A methionine, the second of an adjacent pair, stood out in the site on the target, a thioredoxin family protein from Bullifex. The starting design was a helical minibinder of 77 residues.

Target sequence: MGLFSFNKNKEEITPVKGSLKNIKVLGAGCSTCHKQYEYAQAACKELGLNIEVEYITDLEKIMEYGMMSMPLIVINDKVAAKGKLVRTADVKKLIEDNLL

Starting binder sequence: DRAVDEAIEAVLTATPDEAGRIVKDFFRQFFGDDDEDYAENAEALGRNAVRQPKDRAKRERFLRALLEDIVRFFRRR

Structure prediction before any mutation:
Amino acid sequence: MGLFSFNKNKEEITPVKGSLKNIKVLGAGCSTCHKQYEYAQAACKELGLNIEVEYITDLEKIMEYGMMSMPLIVINDKVAAKGKLVRTADVKKLIEDNLL
Amino acid sequence: DRAVDEAIEAVLTATPDEAGRIVKDFFRQFFGDDDEDYAENAEALGRNAVRQPKDRAKRERFLRALLEDIVRFFRRR
């Protein structure tokens, strides 16, 4: 048995507001990059967004952005944060800034 | 840069796990024990730079870009 205060009510068809097309986390697959991916997933969930965070470890793609810029957060194909671990609350702010 | 060239030669002859350690040690020469998140990132990138590309020239290219980025990152602090 778990706590069921989790979102049982009608989250109606939540309108996707703004223009969030994609959110990506790029990284080398280390523990910090996995944490960044998890924080980004949590941010999307807390905002009620129906979007999957992409986790990219391909070296050719990482090279396009700079290898020491990892972990990298890309929102709507624009770099939103780089070079540090950004916690869930701050990822939410980055997403909100790009929904306008 | 002589430090980059020496590290590249060592990494290109190493296994992926050894390559990761060499790149991490290279990072730590500049940053010490601070920034463990970056050090782990550098280690993983070093491992992947020898594991993913099938071409030695491509492996060297990614590795050089990584090591030079570490140096540039240090100089900007």
């Amino acid at each position: 048995m778990g706590l069921f205060s989790f979102n049982k009510n009608k989250e109606e068809i939540t309108p996707v507001k703004g223009s969030l097309k994609n959110i990506k986390v790029l990284g080398a697959g280390c523990s910090t990059c996995h944490k960044q991916y998890e924080y980004a997933q949590a941010a999307c969930k807390e905002l009620g967004l129906n979007i999957e965070v992409e986790y990219i470890t391909d070296l050719e793609k990482i090279m396009e952005y700079g290898m020491m810029s990892m972990p990298l957060i890309v929102i709507n194909d624009k770099v939103a944060a780089k070079g540090k671990l950004v916690r869930t609350a701050d990822v939410k702010k980055l997403i909100e800034d790009n929904l306008l | 840069d002589r430090a980059v060239d020496e590290a590249i030669e060592a990494v290109l002859t190493a296994t992926p796990d050894e390559a990761g350690r060499i790149v991490k040690d290279f990072f730590r020469q500049f940053f010490g024990d601070d920034d463990e998140d970056y050090a782990e990132n550098a280690e993983a990138l070093g491992r992947n730079a020898v594991r993913q590309p099938k071409d030695r020239a491509k492996r060297e290219r990614f590795l050089r870009a990584l090591l030079e980025d570490i140096v540039r990152f240090f100089r900007r602090r």

That methionine was target M68, and binder F27, Y38, D69, I70 and F73 gathered around it. Binder helix 3 ran past target A28, C30 and L59, while helix 4 lay against target L59, E60, M63 and M67. All structures and outcomes here were computed, so they remain predictions that no measurement has verified.

Each trial altered the best design so far, the incumbent. Below, residues belong to the binder unless marked as the target's.

## Trial 1

A44S and I70L changed a helix 3 alanine resting on target A28 and a helix 4 isoleucine resting on target M68. Predicted affinity turned out lower, and the starting design stayed. No reliable pose emerged. An added hydroxyl or altered branching may have disturbed a close nonpolar fit.

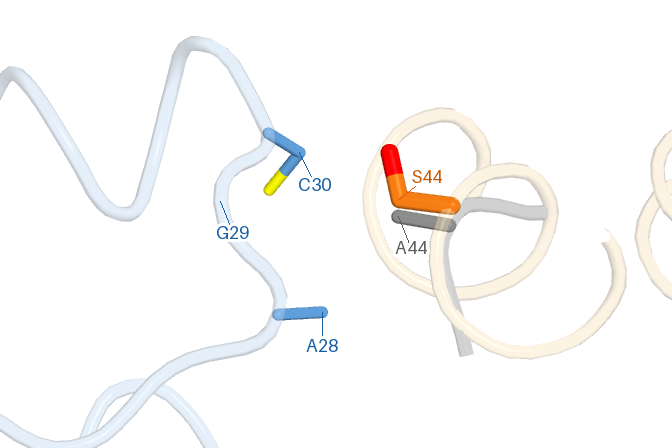
A44S laid onto the earlier pose near target A28, G29 and C30, with the old side chain gray, the new one orange and target residues blue. These views use one predicted model apiece and draw its polar contacts as dashes; the description keeps to bonds found in a majority of the models.

## Trial 2

Y38R replaced a helix 3 tyrosine that lay against target M68 and hydrogen-bonded to the backbone of target G83. The substitution was predicted to benefit binding and was carried forward. Arginine kept the hydrogen bond but gave up the packing, and P53 lost its packing on target L59. A flexible hydrogen-bond donor may suit that loop backbone better than a rigid ring.

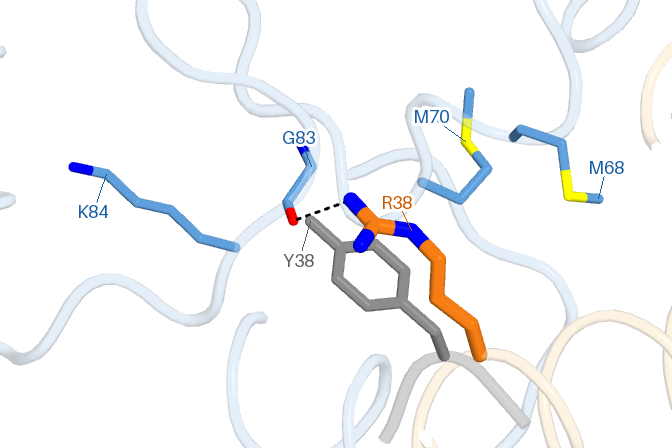
Y38R with target M68, M70, G83 and K84.

## Trial 3

R38L, D69N and F73L changed the partner of target G83, a helix 4 aspartate bonded to the backbone of target M67 and M68, and a ring against target M68. The modelled complex was less stable, and the incumbent stood. L38 packed against target M68 but could not hydrogen-bond, N69 only grazed both methionines, and L73 lost steady contact. The new packing probably did not repay these losses.

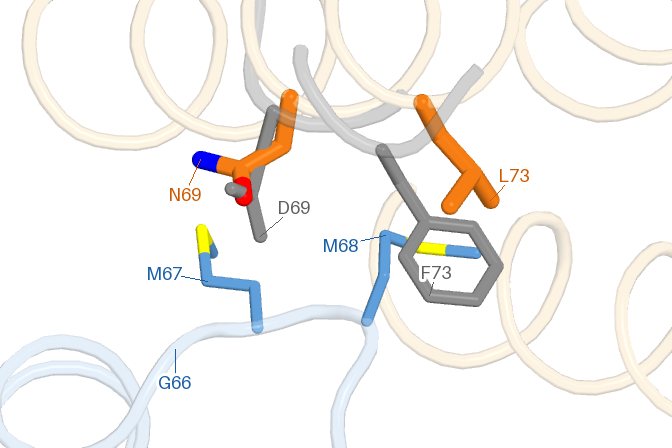
D69N and F73L with target G66, M67 and M68.

## Trial 4

N41K, L45S and Q52H all fell in helix 3. N41 had brushed the region around target C30 and M70, L45 had packed against target A28 and M67, and Q52 had bonded to the backbone of target T57 and L59. The variant appeared a much weaker binder in the model and was dropped. It had no dependable pose. Losing the leucine's nonpolar bulk was one plausible cause, a poorly accommodated lysine another.

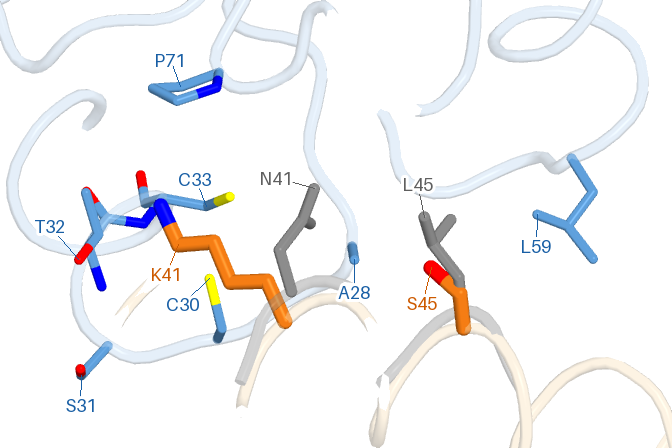
N41K and L45S laid onto the earlier pose near target A28, C30, C33 and L59.

## Trial 5

A44L and L45Y enlarged the residues against target A28 and M67, while D69M replaced the aspartate bonded to the target's methionine backbone. Computed affinity came out far lower, leaving the incumbent in place. The model could not place the binder with confidence. Larger side chains may have crowded helix 3 off the target, and methionine could not reproduce the aspartate's hydrogen bonds.

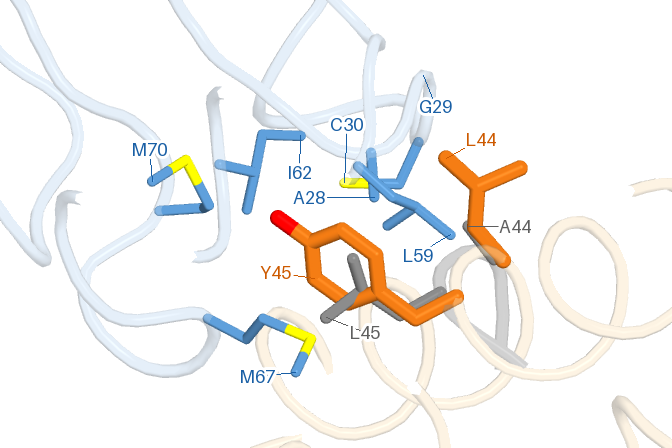
L45Y and A44L laid onto the earlier pose near target A28, C30, L59 and M67.

## Trial 6

P16A changed a helix 2 residue with no lasting target contact, and F62R a helix 4 ring lying across target L59, E60 and M63. The pair was predicted to harm binding and was not kept. R62 retained those neighbours and formed a salt bridge with target E60, and R38 gained packing on target M68. However, N48 lost its packing on target L59, and Q52 its backbone bonds. The new charge pair apparently did not offset a loosened helix 3.

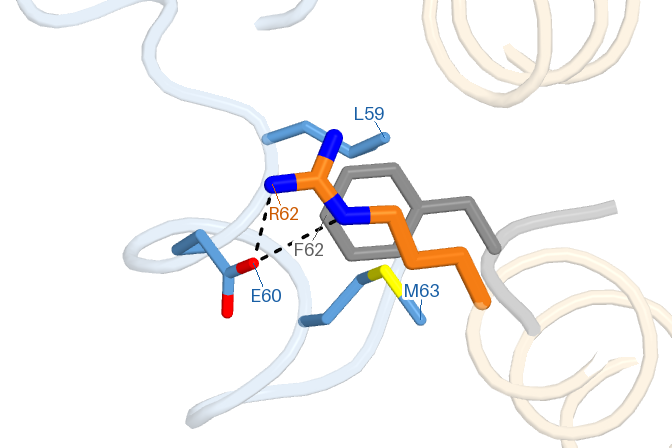
F62R with target L59, E60 and M63.

## Trial 7

N48Q and D69E each added a methylene. N48, in helix 3, had touched target L59 and bonded to the backbone of target A28, while D69 had bonded to that of target M67 and M68. The complex was modelled as more stable, and this became the incumbent. Q48 kept the packing but lost its hydrogen bond. E69 kept its bonds and added packing against target G66, M67 and M68. Its longer reach may have helped, though neither substitution was tested alone.

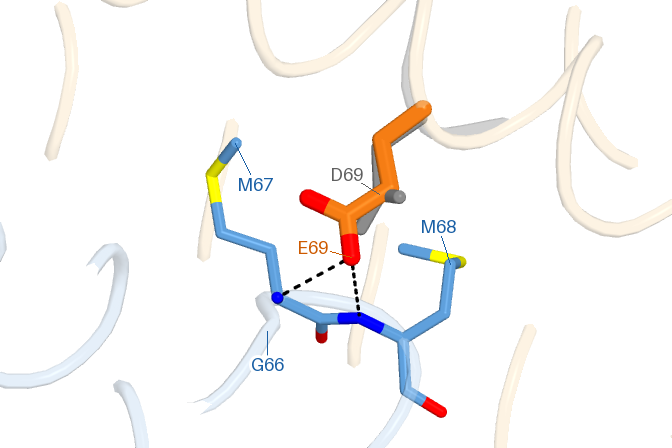
D69E with target G66, M67 and M68.

## Trial 8

A65P, I70W and F73I altered helix 4, where A65 had grazed target M63 and M67 and the other two had packed against target M68. The model suggested a far weaker binder, which was discarded. Its pose was uncertain. Proline lacks the backbone NH that a helix needs, and tryptophan may have overfilled the isoleucine's space.

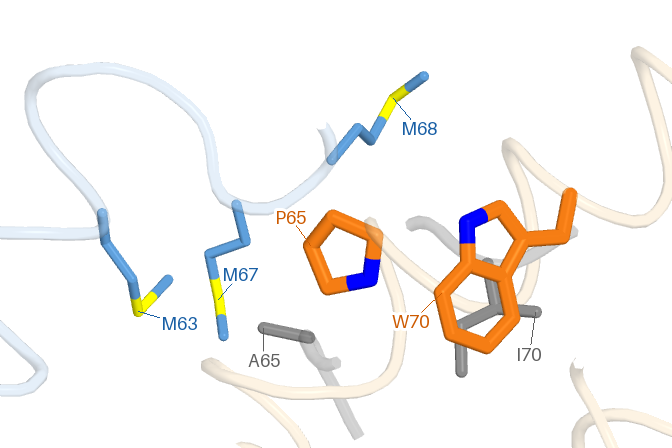
I70W and A65P with target M63, M67 and M68.

## Trial 9

F27L replaced the helix 2 ring against target M68. Predicted affinity fell sharply, so phenylalanine stayed. Leucine still packed there, but R38 lost its bond to target G83, and Q52 its bonds to target T57 and L59. Such distant losses suggested that the ring helped hold the binder's helices in position.

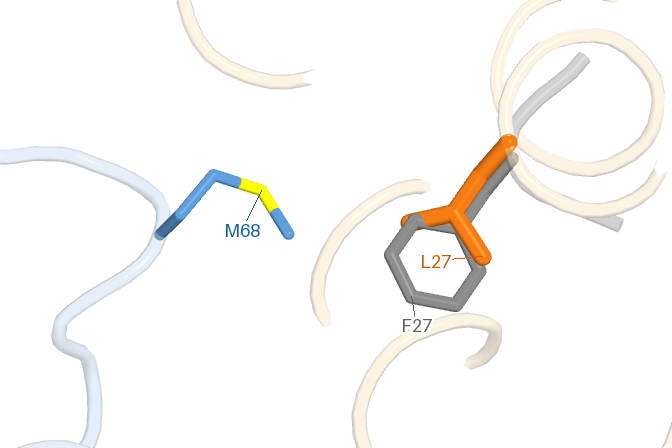
F27L with target M68.

## Trial 10

A3E changed a helix 1 residue away from the interface, and K58Q a helix 4 lysine salt-bridged to target E60. Together they were predicted to favor binding, and both were retained. E3 made no steady contact, and Q58 only brushed target E60. The contacts did not explain the gain, but that salt bridge appeared dispensable.

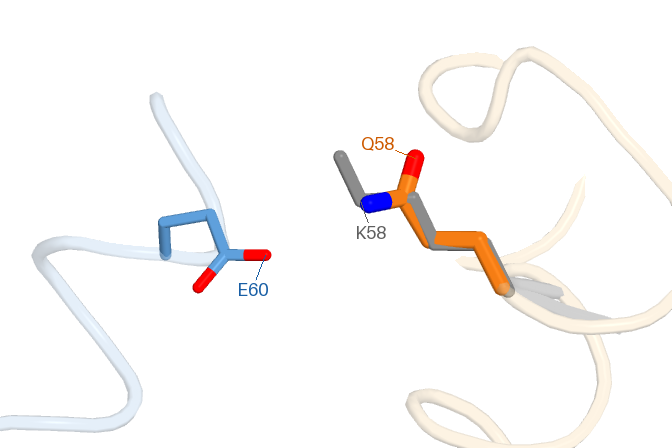
K58Q with target E60.

## Trial 11

F73Y added a hydroxyl to a ring against target M68, and R76N changed a helix 4 residue without stable contact. The modelled complex was about as stable as before, so the incumbent remained. Y73 preserved the packing and N76 stayed clear of the target. R38 gained packing on target G83, while E40 lost its hydrogen bond to target S31. Position 73 seemed to have room for the hydroxyl.

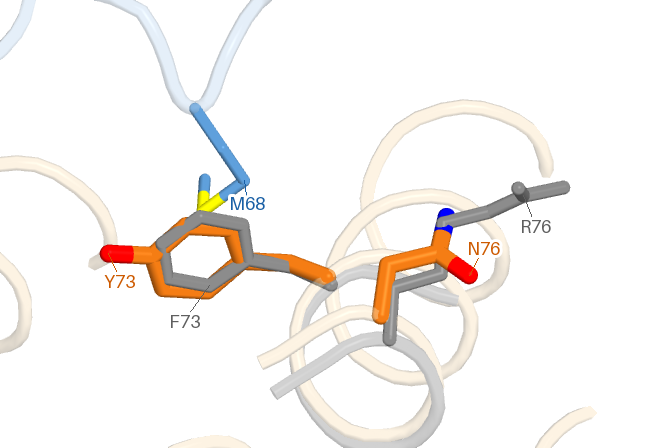
F73Y and R76N with target M68.

## Trial 12

F27Y added a hydroxyl to the helix 2 ring, which by then only grazed target M68. This variant was computed to be a weaker binder and was set aside. Yet Y27 packed against that methionine, D37 bonded to target T32, and A65 packed against target M63. These gains left the decline unexplained. As with leucine, the fit within the binder may have suffered.

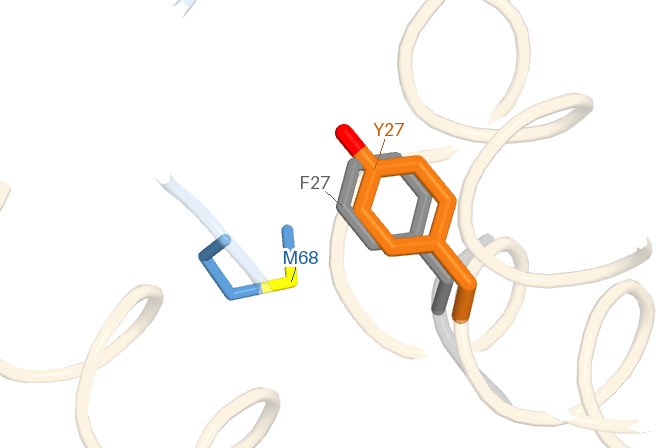
F27Y with target M68.

## Trial 13

D1S at the N-terminus, R51L in helix 3 and R76N in helix 4 removed charges from residues with no steady target contact. Predicted affinity rose, and all three joined the incumbent. The new residues also stayed off the target, so contacts offered no explanation.

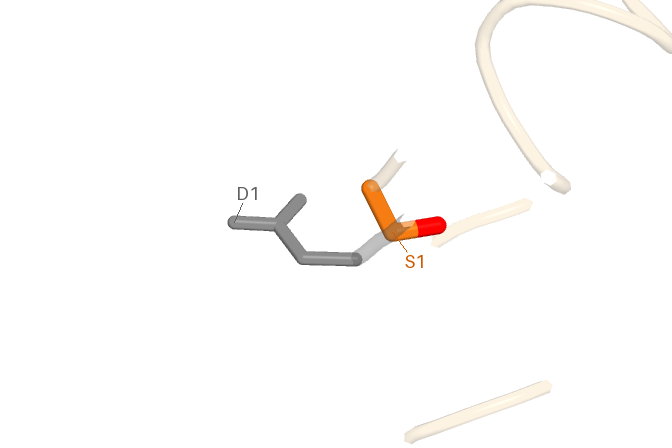
D1S, with no target residue near enough to draw.

## Trial 14

L45D, A49W and Q52I changed helix 3. L45 had packed against target A28 and M67, A49 had grazed target L59, and Q52 had bonded to the backbone of target T57 and L59. The set was predicted to be highly detrimental to binding and was rejected. No trustworthy pose was found. A carboxylate in a nonpolar patch, a bulky indole and lost hydrogen bonds could each have contributed.

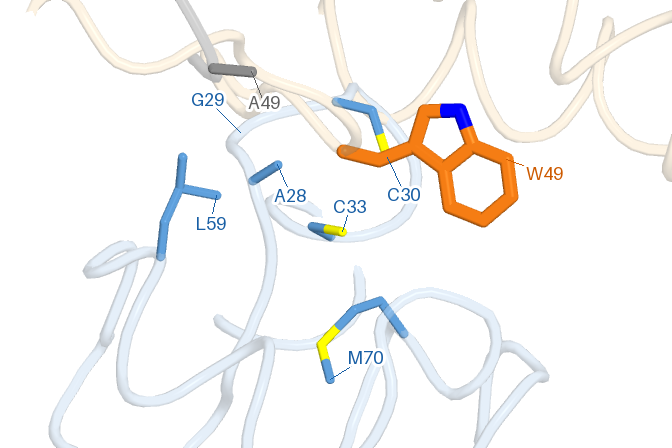
A49W laid onto the earlier pose near target A28, C30, L59 and M70.

## Trial 15

D34R, P53A and R77Q changed loop residues, of which only P53 had reached the target, lightly, at target L59. The computed complex was more stable, and the variant became the incumbent. None of the new residues held a contact. Elsewhere, N41 gained packing on target C30, Q48 on target A28, and Q58 bonded to target E60. N41 lost a backbone bond to target M67, and E69 its packing on target M68. The binder may have settled a little differently.

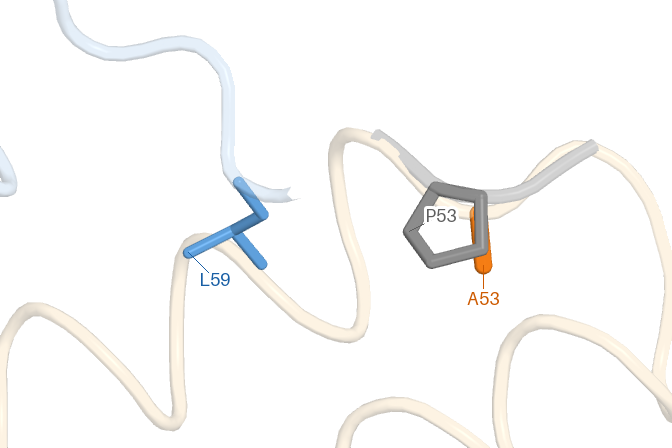
P53A with target L59.

## Trial 16

N41Q lengthened a residue that touched target C30 and bonded to the backbone of target M70. L66A and F73H changed helix 4 residues against target M67 and M68, respectively. The model indicated a weaker binder, and the incumbent held. Q41 kept the bond and shifted its packing to target M70, A66 scarcely reached target M67, and H73 lost steady contact. Thinner nonpolar cover over the methionines was a likely cause.

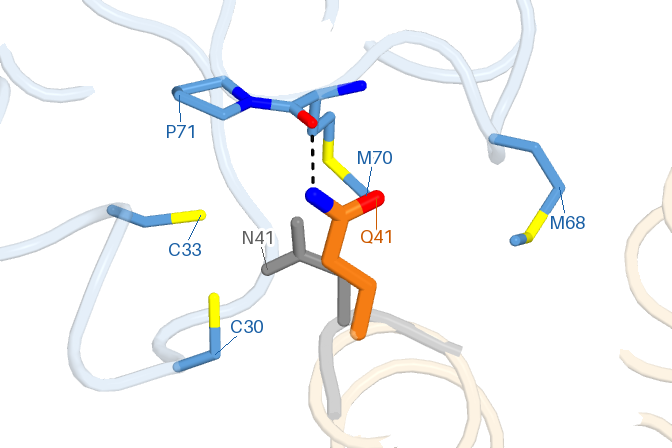
N41Q with target C30, C33, M68, M70 and P71.

## Trial 17

D37A, L45R and R61M replaced a helix 3 aspartate grazing target T32, the leucine against target A28 and M67, and a helix 4 arginine salt-bridged to target E60. Predicted affinity was much lower, and the variant was dropped. R45 bonded to the backbone of target A28 and still touched target M67, but A37 lost contact and M61 only brushed target M63. Despite some new contacts nearby, R38, N41 and A44 lost their holds on target G83, C30 and A28, respectively. A charge in the nonpolar patch and the lost salt bridge may both have hurt.

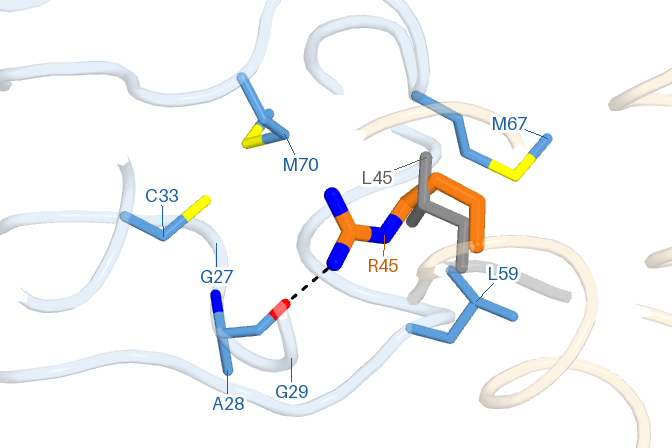
L45R with target A28, L59, M67 and M70.

## What the predictions favored

The best design came from trial 15 and combined the substitutions of trials 2, 7, 10, 13 and 15. It had a confidently modelled interface and was predicted to bind far better than the start.

Final binder sequence: SREVDEAIEAVLTATPDEAGRIVKDFFRQFFGDRDEDRAENAEALGRQAVLQAKDRAQRERFLRALLEEIVRFFRNQ

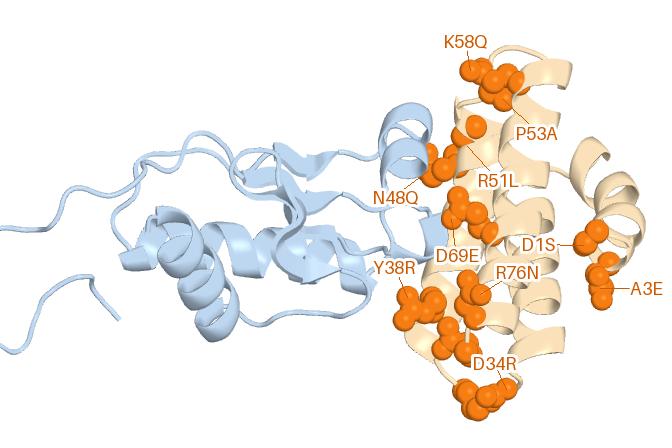
The final complex, with the target pale blue, the binder pale orange and side chains that differ from the start as orange spheres.

The predictions favored a closely fitted nonpolar centre: a small A44 against target A28 and C30, L45 against target A28 and M67, F62 across target L59 and M63, L66 against target M67, and I70 with phenylalanine or tyrosine at 73 against target M68. Phenylalanine was preferred at 27, although it made little direct contact.

Around that centre, they favored polar side chains able to reach the target's backbone: R38 to target M68 and G83, N41 to target M70, Q52 to target T57 and L59, and E69 to target M67. Q48 packed against target A28 and L59, while Q58 and R61 paired with target E60.

They disfavored charged, polar or bulkier replacements for L45, proline within helix 4, and smaller side chains over the methionines, although these changes all came alongside others. Extra contacts or an added salt bridge did not by themselves ensure stronger predicted binding.